The surface that this 77-residue minibinder covers on its target, an antibiotic biosynthesis monooxygenase from Alphaproteobacteria, runs from a helical patch across a loop and onto a strand. It offers hydrophobic side chains, charged and polar side chains, and exposed backbone.

Target sequence: MPLTLLVLIPAKPGQGDALGEALKGLVAPTRAEAGNISYDAHRSNDNPDLFMMYETWESQAALDSHFQQPHMQAAMARLPELVEGELKLQGFTKIS

Starting binder sequence: DKKKKKKKKKLKKLLKKFKKALEKARKRMEKGELSEGARKMYKMFKSIYNKFKKGEITDPEALLVYVSFFKAYMALQ

The predicted pose of the binder on its target:
């Protein structure tokens, strides 16, 4: 069953550009994963240190596999350098 | 000194929260209620928890990121 994922990622003050580059670096490898439908990085217009990922996956299993990929594990290891605050992650079902 | 004490208190609080979340996930895993992916995620975050507990990582803001992510991920299960 397809899954939509919304992730809000607050950069450390002054780390917005670095977080943006890190997120952009995930795009191509993630879109190449089996079961990824879409993977889009966004930067807030009003807060240059706030980012949003909009992702769609064929299944929960595809999303679980994503977090096991080397590129994603490398990015998760860098979170302490780039992110400050709560990372928010919520799943949705497309209704249209 | 005061900043160091405040940082240490925040770290202890977050570690207790992380431990509780890990124990809840472990109990679900023992009952067969977690997918294979969720079991792998549990193991990865247990390792991260141990790094904080050993003092290998000391930033409580980093710990907040990992705890918030783990709890949100487990809620998807």
């Amino acid at each position: 069953m397809p899954l939509t994922l919304l992730v809000l990622i607050p950069a450390k003050p002054g780390q917005g550009d670095a977080l943006g580059e890190a997120l952009k670096g995930l795009v191509a490898p993630t879109r190449a994963e089996a079961g990824n439908i879409s993977y889009d990085a966004h930067r807030s217009n009003d807060n240059p240190d706030l980012f949003m990922m909009y992702e769609t996956w064929e299944s929960q299993a595809a999303l679980d596999s994503h977090f096991q990929q080397p590129h994603m594990q490398a990015a998760m290891a860098r979170l302490p350098e780039l992110v400050e605050g709560e990372l928010k992650l919520q799943g949705f079902t497309k209704i249209s | 000194d005061k900043k160091k004490k405040k940082k240490k208190k925040k770290l202890k609080k977050l570690l207790k929260k992380f431990k509780k979340a890990l124990e809840k996930a472990r109990k679900r895993m023992e009952k067969g209620e977690l997918s294979e992916g969720a079991r792998k995620m549990y193991k990865m975050f247990k390792s991260i928890y141990n790094k904080f507990k050993k003092g290998e990582i000391t930033d409580p803001e980093a710990l907040l990121v990992y705890v918030s992510f783990f709890k949100a991920y487990m809620a998807l299960q």

At the start, binder helix 3 lies along target residues 83–89 and also reaches target D64, F67, M76, L79 and P80, while binder helix 2 meets target F67, Q68 and M76. All structures here are computer models, and the effects on binding are predicted from them, not measured. Each variant is made from, and compared with, the best design so far, called the parent.

What does A72L, in binder helix 3, do to the starting design?

Result: Predicted binding is reduced, and the parent stays. The alanine rests against target L89, and leucine extends that contact to L87 and K88. Touching more of the strand does not help, perhaps because a bulky, branched side chain fits poorly where the helix passes so close.

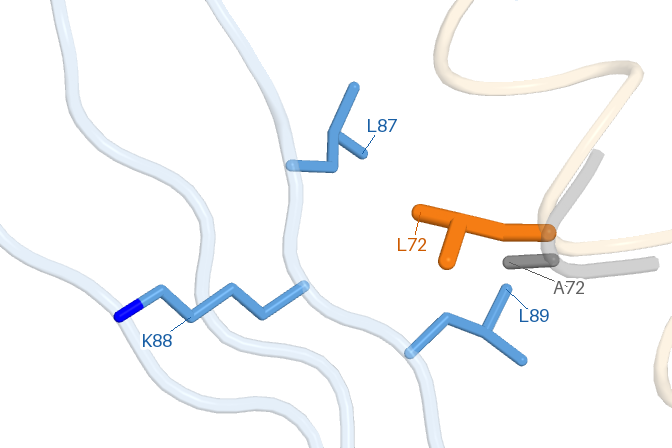
A72L beside target L87, K88 and L89, with the old side chain in gray, the new one in orange and target residues in blue. Only one of the repeated predictions is pictured each time, with dashes for its possible hydrogen bonds; the description keeps to bonds found in a majority of the models.

How does E61N, near the start of binder helix 3, fare?

Result: Predicted binding is improved, and this variant becomes the parent. The glutamate lies against target E84, a like charge. Asparagine keeps that contact and adds hydrogen bonds to the backbone of target V83 and G85. The gain plausibly comes from gripping the loop while easing repulsion, even though binder L76 loses touch with target L89.

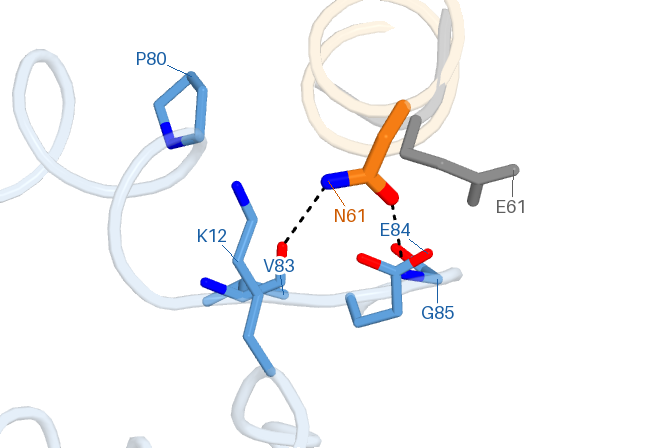
E61N with target K12, P80, V83, E84 and G85.

What follows from R26K/A72N, in binder helices 1 and 3?

Result: The pair leaves predicted binding essentially unchanged and is not kept. Neither residue at binder position 26 has a lasting target contact. N72 retains the contact with target L89, hydrogen-bonds to its backbone and reaches K88, while binder L76 meets target Q90. The contacts do not explain why these additions bring no gain.

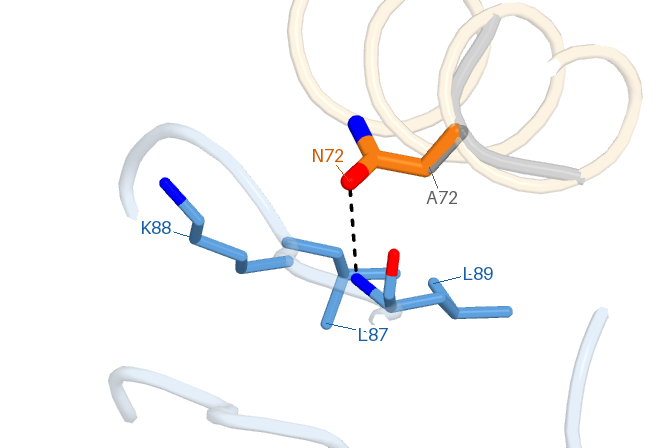
A72N next to target L87, K88 and L89.

Does E56K, a charge reversal in a binder loop, make a difference?

Result: Predicted binding is about the same, so the parent stands. Neither glutamate nor lysine engages the target steadily from here, which probably explains why the sign of the charge matters little.

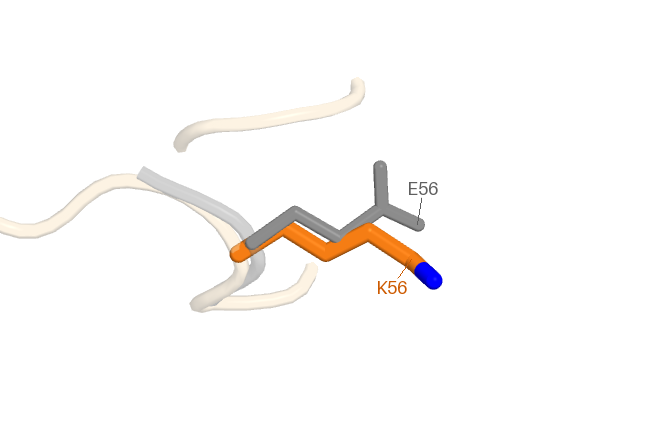
E56K, with no target residue near enough to draw.

What happens with Y73N in binder helix 3?

Result: This change reduces predicted binding and is dropped. The tyrosine lies against target F67 and hydrogen-bonds to target D64. Asparagine still touches F67 but loses the bond. Nearby, target L89 loses its contact with binder F69 and gains one with binder L76. A likely cause of the decline is that a small amide cannot fill the space an aromatic ring occupies beside target F67.

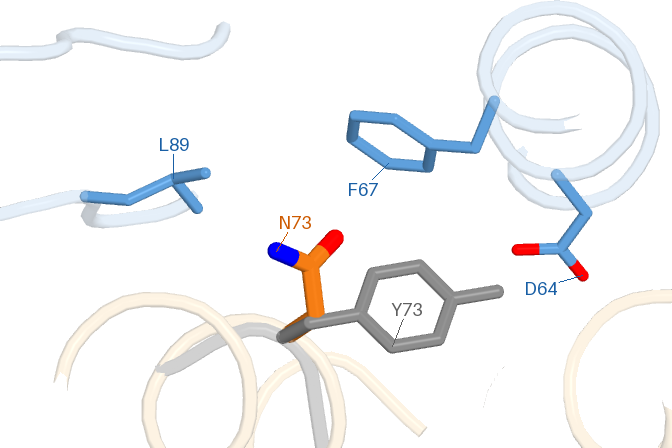
Y73N among target D64, F67 and L89.

How does K8R, in binder helix 1, compare with the parent?

Result: There is no appreciable change in predicted binding, and K8 stays. Both side chains are positive and neither holds a contact with the target, so the interface has little reason to respond.

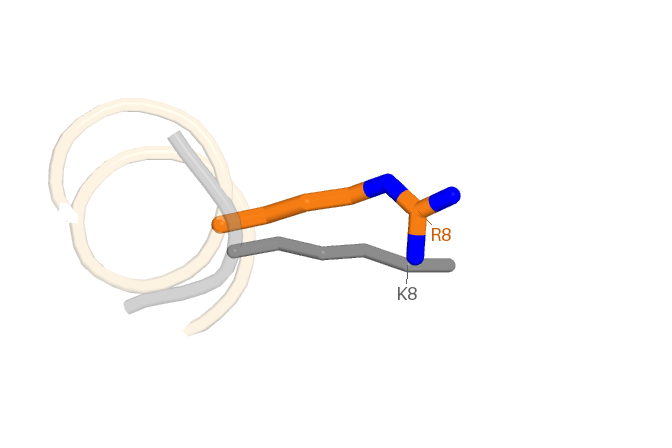
K8R, with no target residue within drawing range.

What is the effect of S68F, midway along binder helix 3?

Result: Predicted binding is reduced, so serine remains. It touches target E86 and hydrogen-bonds to the backbone of target L87. Phenylalanine keeps the E86 contact but has no hydroxyl for the bond, and binder L64 also parts from E86. The site appears to suit a small polar group that can approach the backbone.

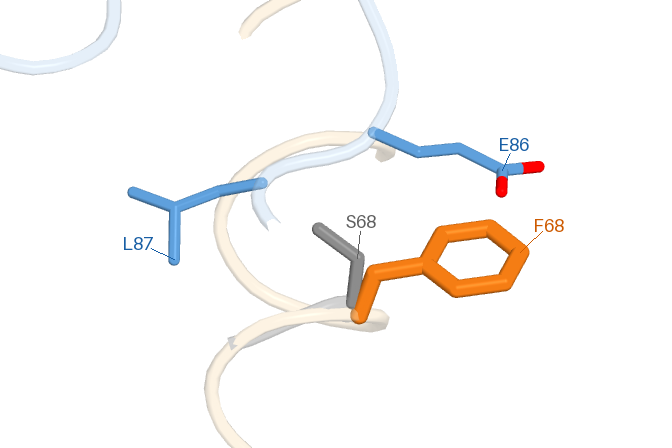
S68F alongside target E86 and L87.

Where does M44S/K46Y, in binder helix 2, leave the design?

Result: Predicted binding is effectively unchanged, and neither change is carried forward. Shortening M44 to serine removes its contact with target M76, while binder position 46 has no steady partner as lysine or tyrosine. Binder V65 also loses target L79, and binder Y66 loses its hydrogen bond to the target M76 backbone. These contacts seem dispensable, although the paired changes could mask each other.

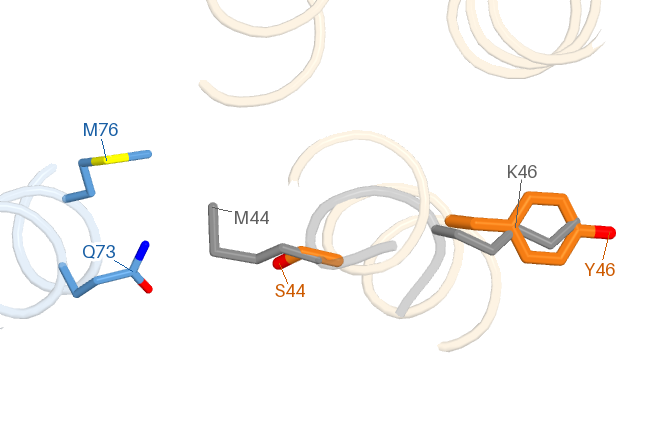
M44S/K46Y with target Q73 and M76.

What comes of Q77Y, at the binder's C-terminus?

Result: Predicted binding stays about level, and the parent is retained. In the parent, Q77 hydrogen-bonds to target D64. Tyrosine preserves that bond and also touches and hydrogen-bonds to target Q60. Elsewhere, binder L76 regains target L89 while binder F69 loses target L87. An extra bond at a chain end may be worth little because water competes for it.

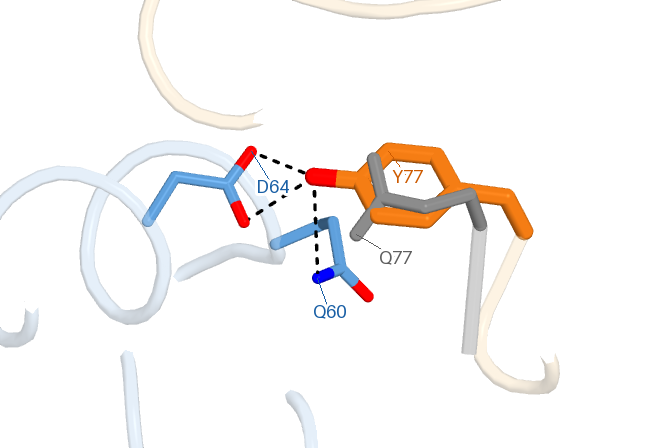
Q77Y near target Q60 and D64.

How does the design respond to G37D/A72S, in binder helices 2 and 3?

Result: Together the changes improve predicted binding, and both join E61N in the new parent. G37 only grazes target D64 and Q68, whereas D37 settles against both and hydrogen-bonds to Q68 through its own backbone. S72 keeps alanine's contact with target L89, bonds to that residue's backbone and reaches K88.

Binder F69 also gains a backbone-to-backbone hydrogen bond with target L87, and binder Y73 and L76 meet target L89, though binder Y66 loses its bond to target M76. This suggests that helix 3 sits more snugly along the strand, but neither change is tested alone, so neither can take the credit.

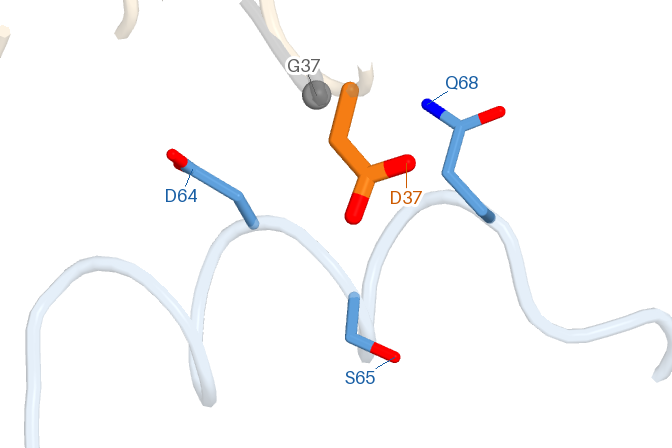
G37D with target D64, S65 and Q68.

What does F69P do in binder helix 3?

Result: It reduces predicted binding and is set aside. The phenylalanine nestles among target F67, M76 and L89, with its backbone bonded to target L87. Proline merely touches L87, although binder Y66 recovers its bond to the target M76 backbone. Proline probably leaves the hydrophobic patch underfilled and, lacking a backbone NH, may also distort the helix.

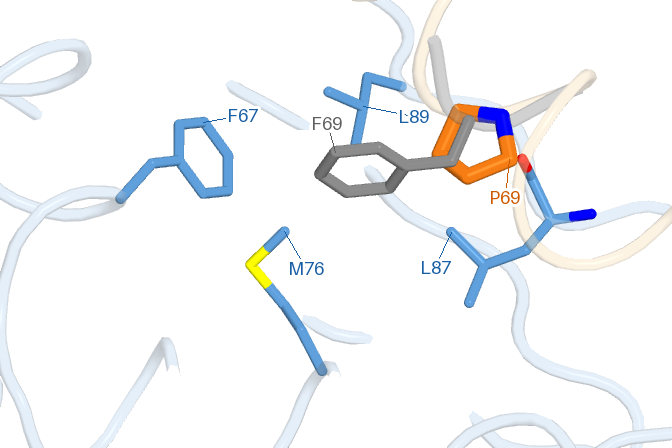
F69P amid target F67, M76, L87 and L89.

How does S68K, in the same helix, turn out?

Result: Predicted binding is reduced, and the parent keeps S68. Lysine forms a salt bridge with target E86 but gives up serine's hydrogen bond to the target L87 backbone. Binder F69 loses its own bond to L87, and binder L64 and S72 lose target E86 and K88, respectively. New contacts from binder V65 to target G85 and binder F69 to target L79 do not compensate. As with phenylalanine, a larger residue seems to spoil the close fit to the backbone.

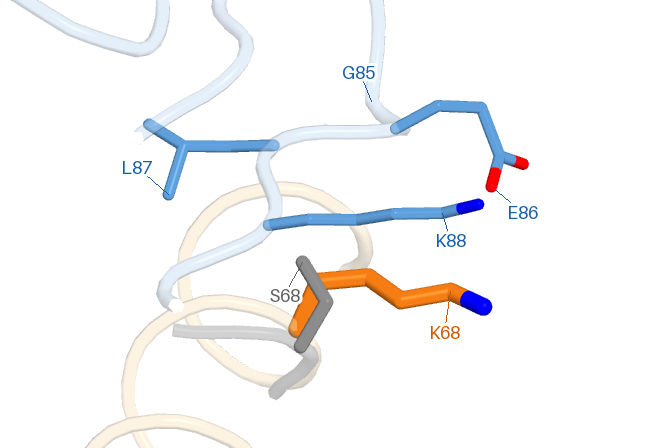
S68K beside target G85, E86, L87 and K88.

What about S68F/F69I, which alters neighbors in binder helix 3?

Result: Predicted binding is sharply reduced, and the variant is discarded. It cannot be placed reliably on the target, so its contacts are unknown. In the parent, both positions bond to the target L87 backbone, and F69 covers target F67, M76 and L89. Losing the serine hydroxyl and that ring together may undermine the center of the interface, though the share due to F69I is not isolated.

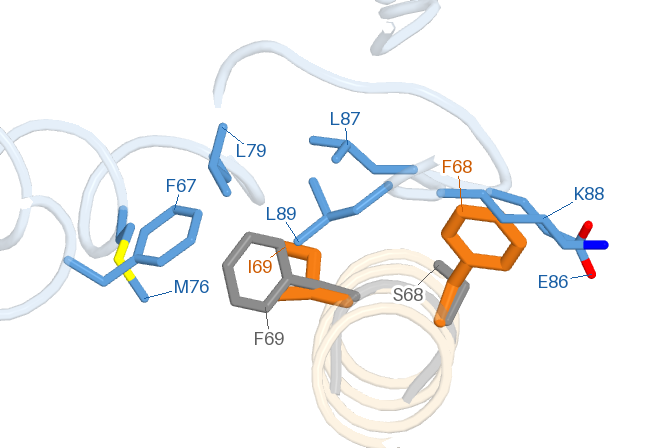
S68F/F69I laid onto the parent's pose, with target F67, M76, L79 and E86 through L89.

What is the outcome of L76Q, at the end of binder helix 3?

Result: A large reduction in predicted binding follows, and leucine is retained. L76 touches target L89 in the parent, whereas the variant docks differently, with Q76 against target Q73. A nonpolar side chain here may help hold the helix along the strand. Still, the leucine's contact comes and goes in earlier variants, so its loss does not fully explain the size of the effect.

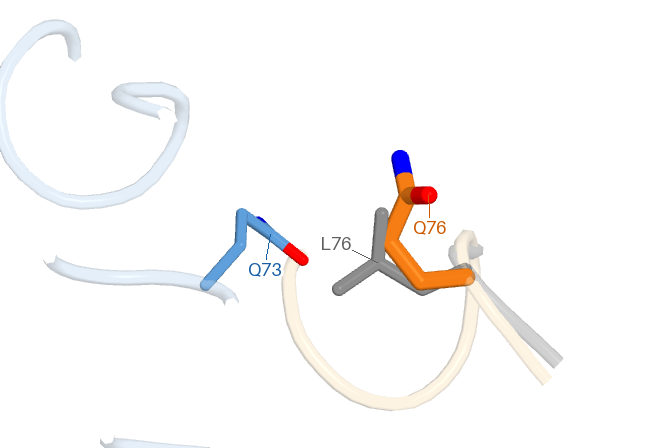
L76Q near target Q73, with the old binder laid onto the new pose.

How does K40Y/Q77R, in binder helix 2 and at the C-terminus, compare?

Result: Predicted binding is much the same, so the pair is not adopted. K40 rests on target Q68, which tyrosine only brushes. R77 replaces glutamine's hydrogen bond to target D64 with a salt bridge and touches target Q60, while binder D37 picks up target S65. A gain and a loss may cancel, or both may be minor.

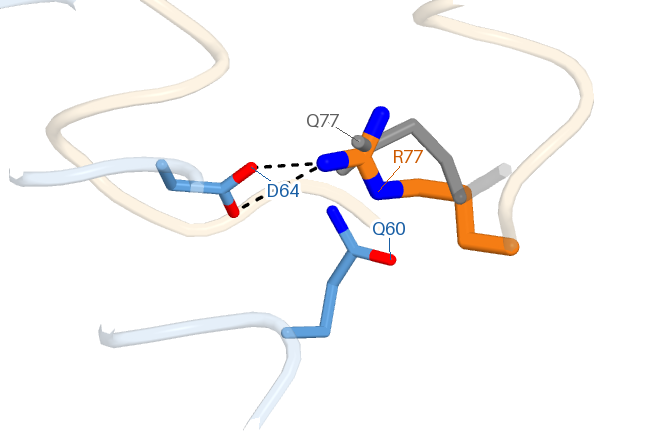
Q77R with target Q60 and D64.

What does Y73W bring to binder helix 3?

Result: Predicted binding is practically unchanged, and tyrosine stays. Tryptophan holds on to target F67 but gives up the hydrogen bond to target D64 and the contacts with D64 and L89, while binder F69 gains target L79. Asparagine also loses that bond and fares worse than its parent, which suggests that aromatic bulk matters more here than the hydroxyl.

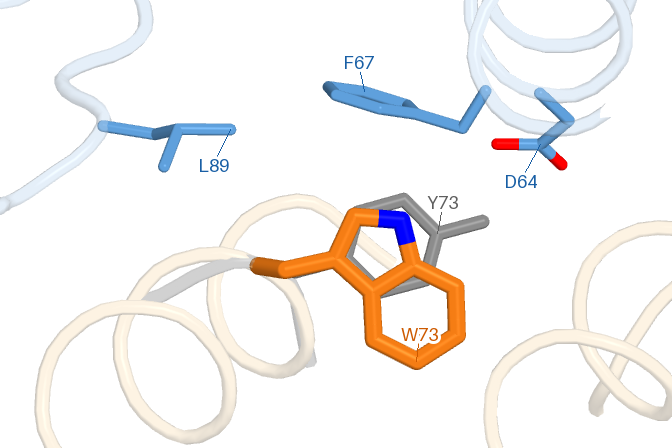
Y73W among target D64, F67 and L89.

The best design overall is G37D/E61N/A72S. Its predicted binding is greatly improved over the start, and its interface is modelled with confidence.

Final binder sequence: DKKKKKKKKKLKKLLKKFKKALEKARKRMEKGELSEDARKMYKMFKSIYNKFKKGEITDPNALLVYVSFFKSYMALQ

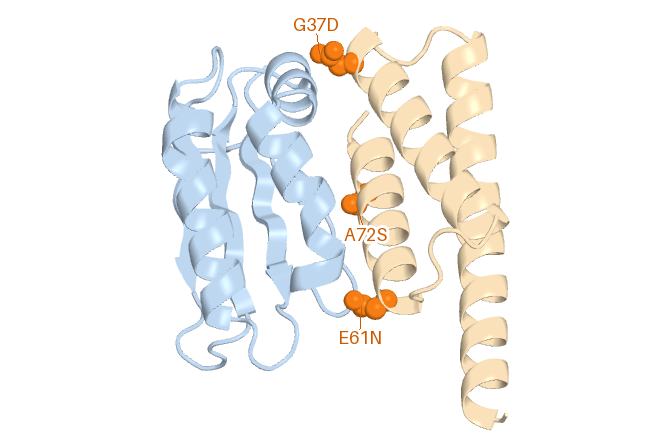
The final complex, with the target in pale blue, the binder in pale orange and the side chains changed by G37D/E61N/A72S as orange spheres.

The predictions favor a binder helix that runs close to target residues 83–89 and hydrogen-bonds to their backbone through compact polar side chains. Binder N61 serves target V83 and G85 without placing a negative charge beside E84, binder S68 serves target L87, and binder S72 serves target L89. S72 is supported only jointly with binder D37, which lies against target D64 and Q68.

Beside these bonds, the models favor hydrophobic cover: phenylalanine at binder position 69 against target F67, M76 and L89, an aromatic ring at binder position 73 against target F67, and leucine at binder position 76 by target L89.

For predicted binding, the binder changes to avoid are large side chains at 68, even one that makes a salt bridge, leucine at 72, proline at 69, and polar amides at 73 or 76. The changes tried away from the interface, and the added polar contacts at the C-terminus, bring no predicted benefit.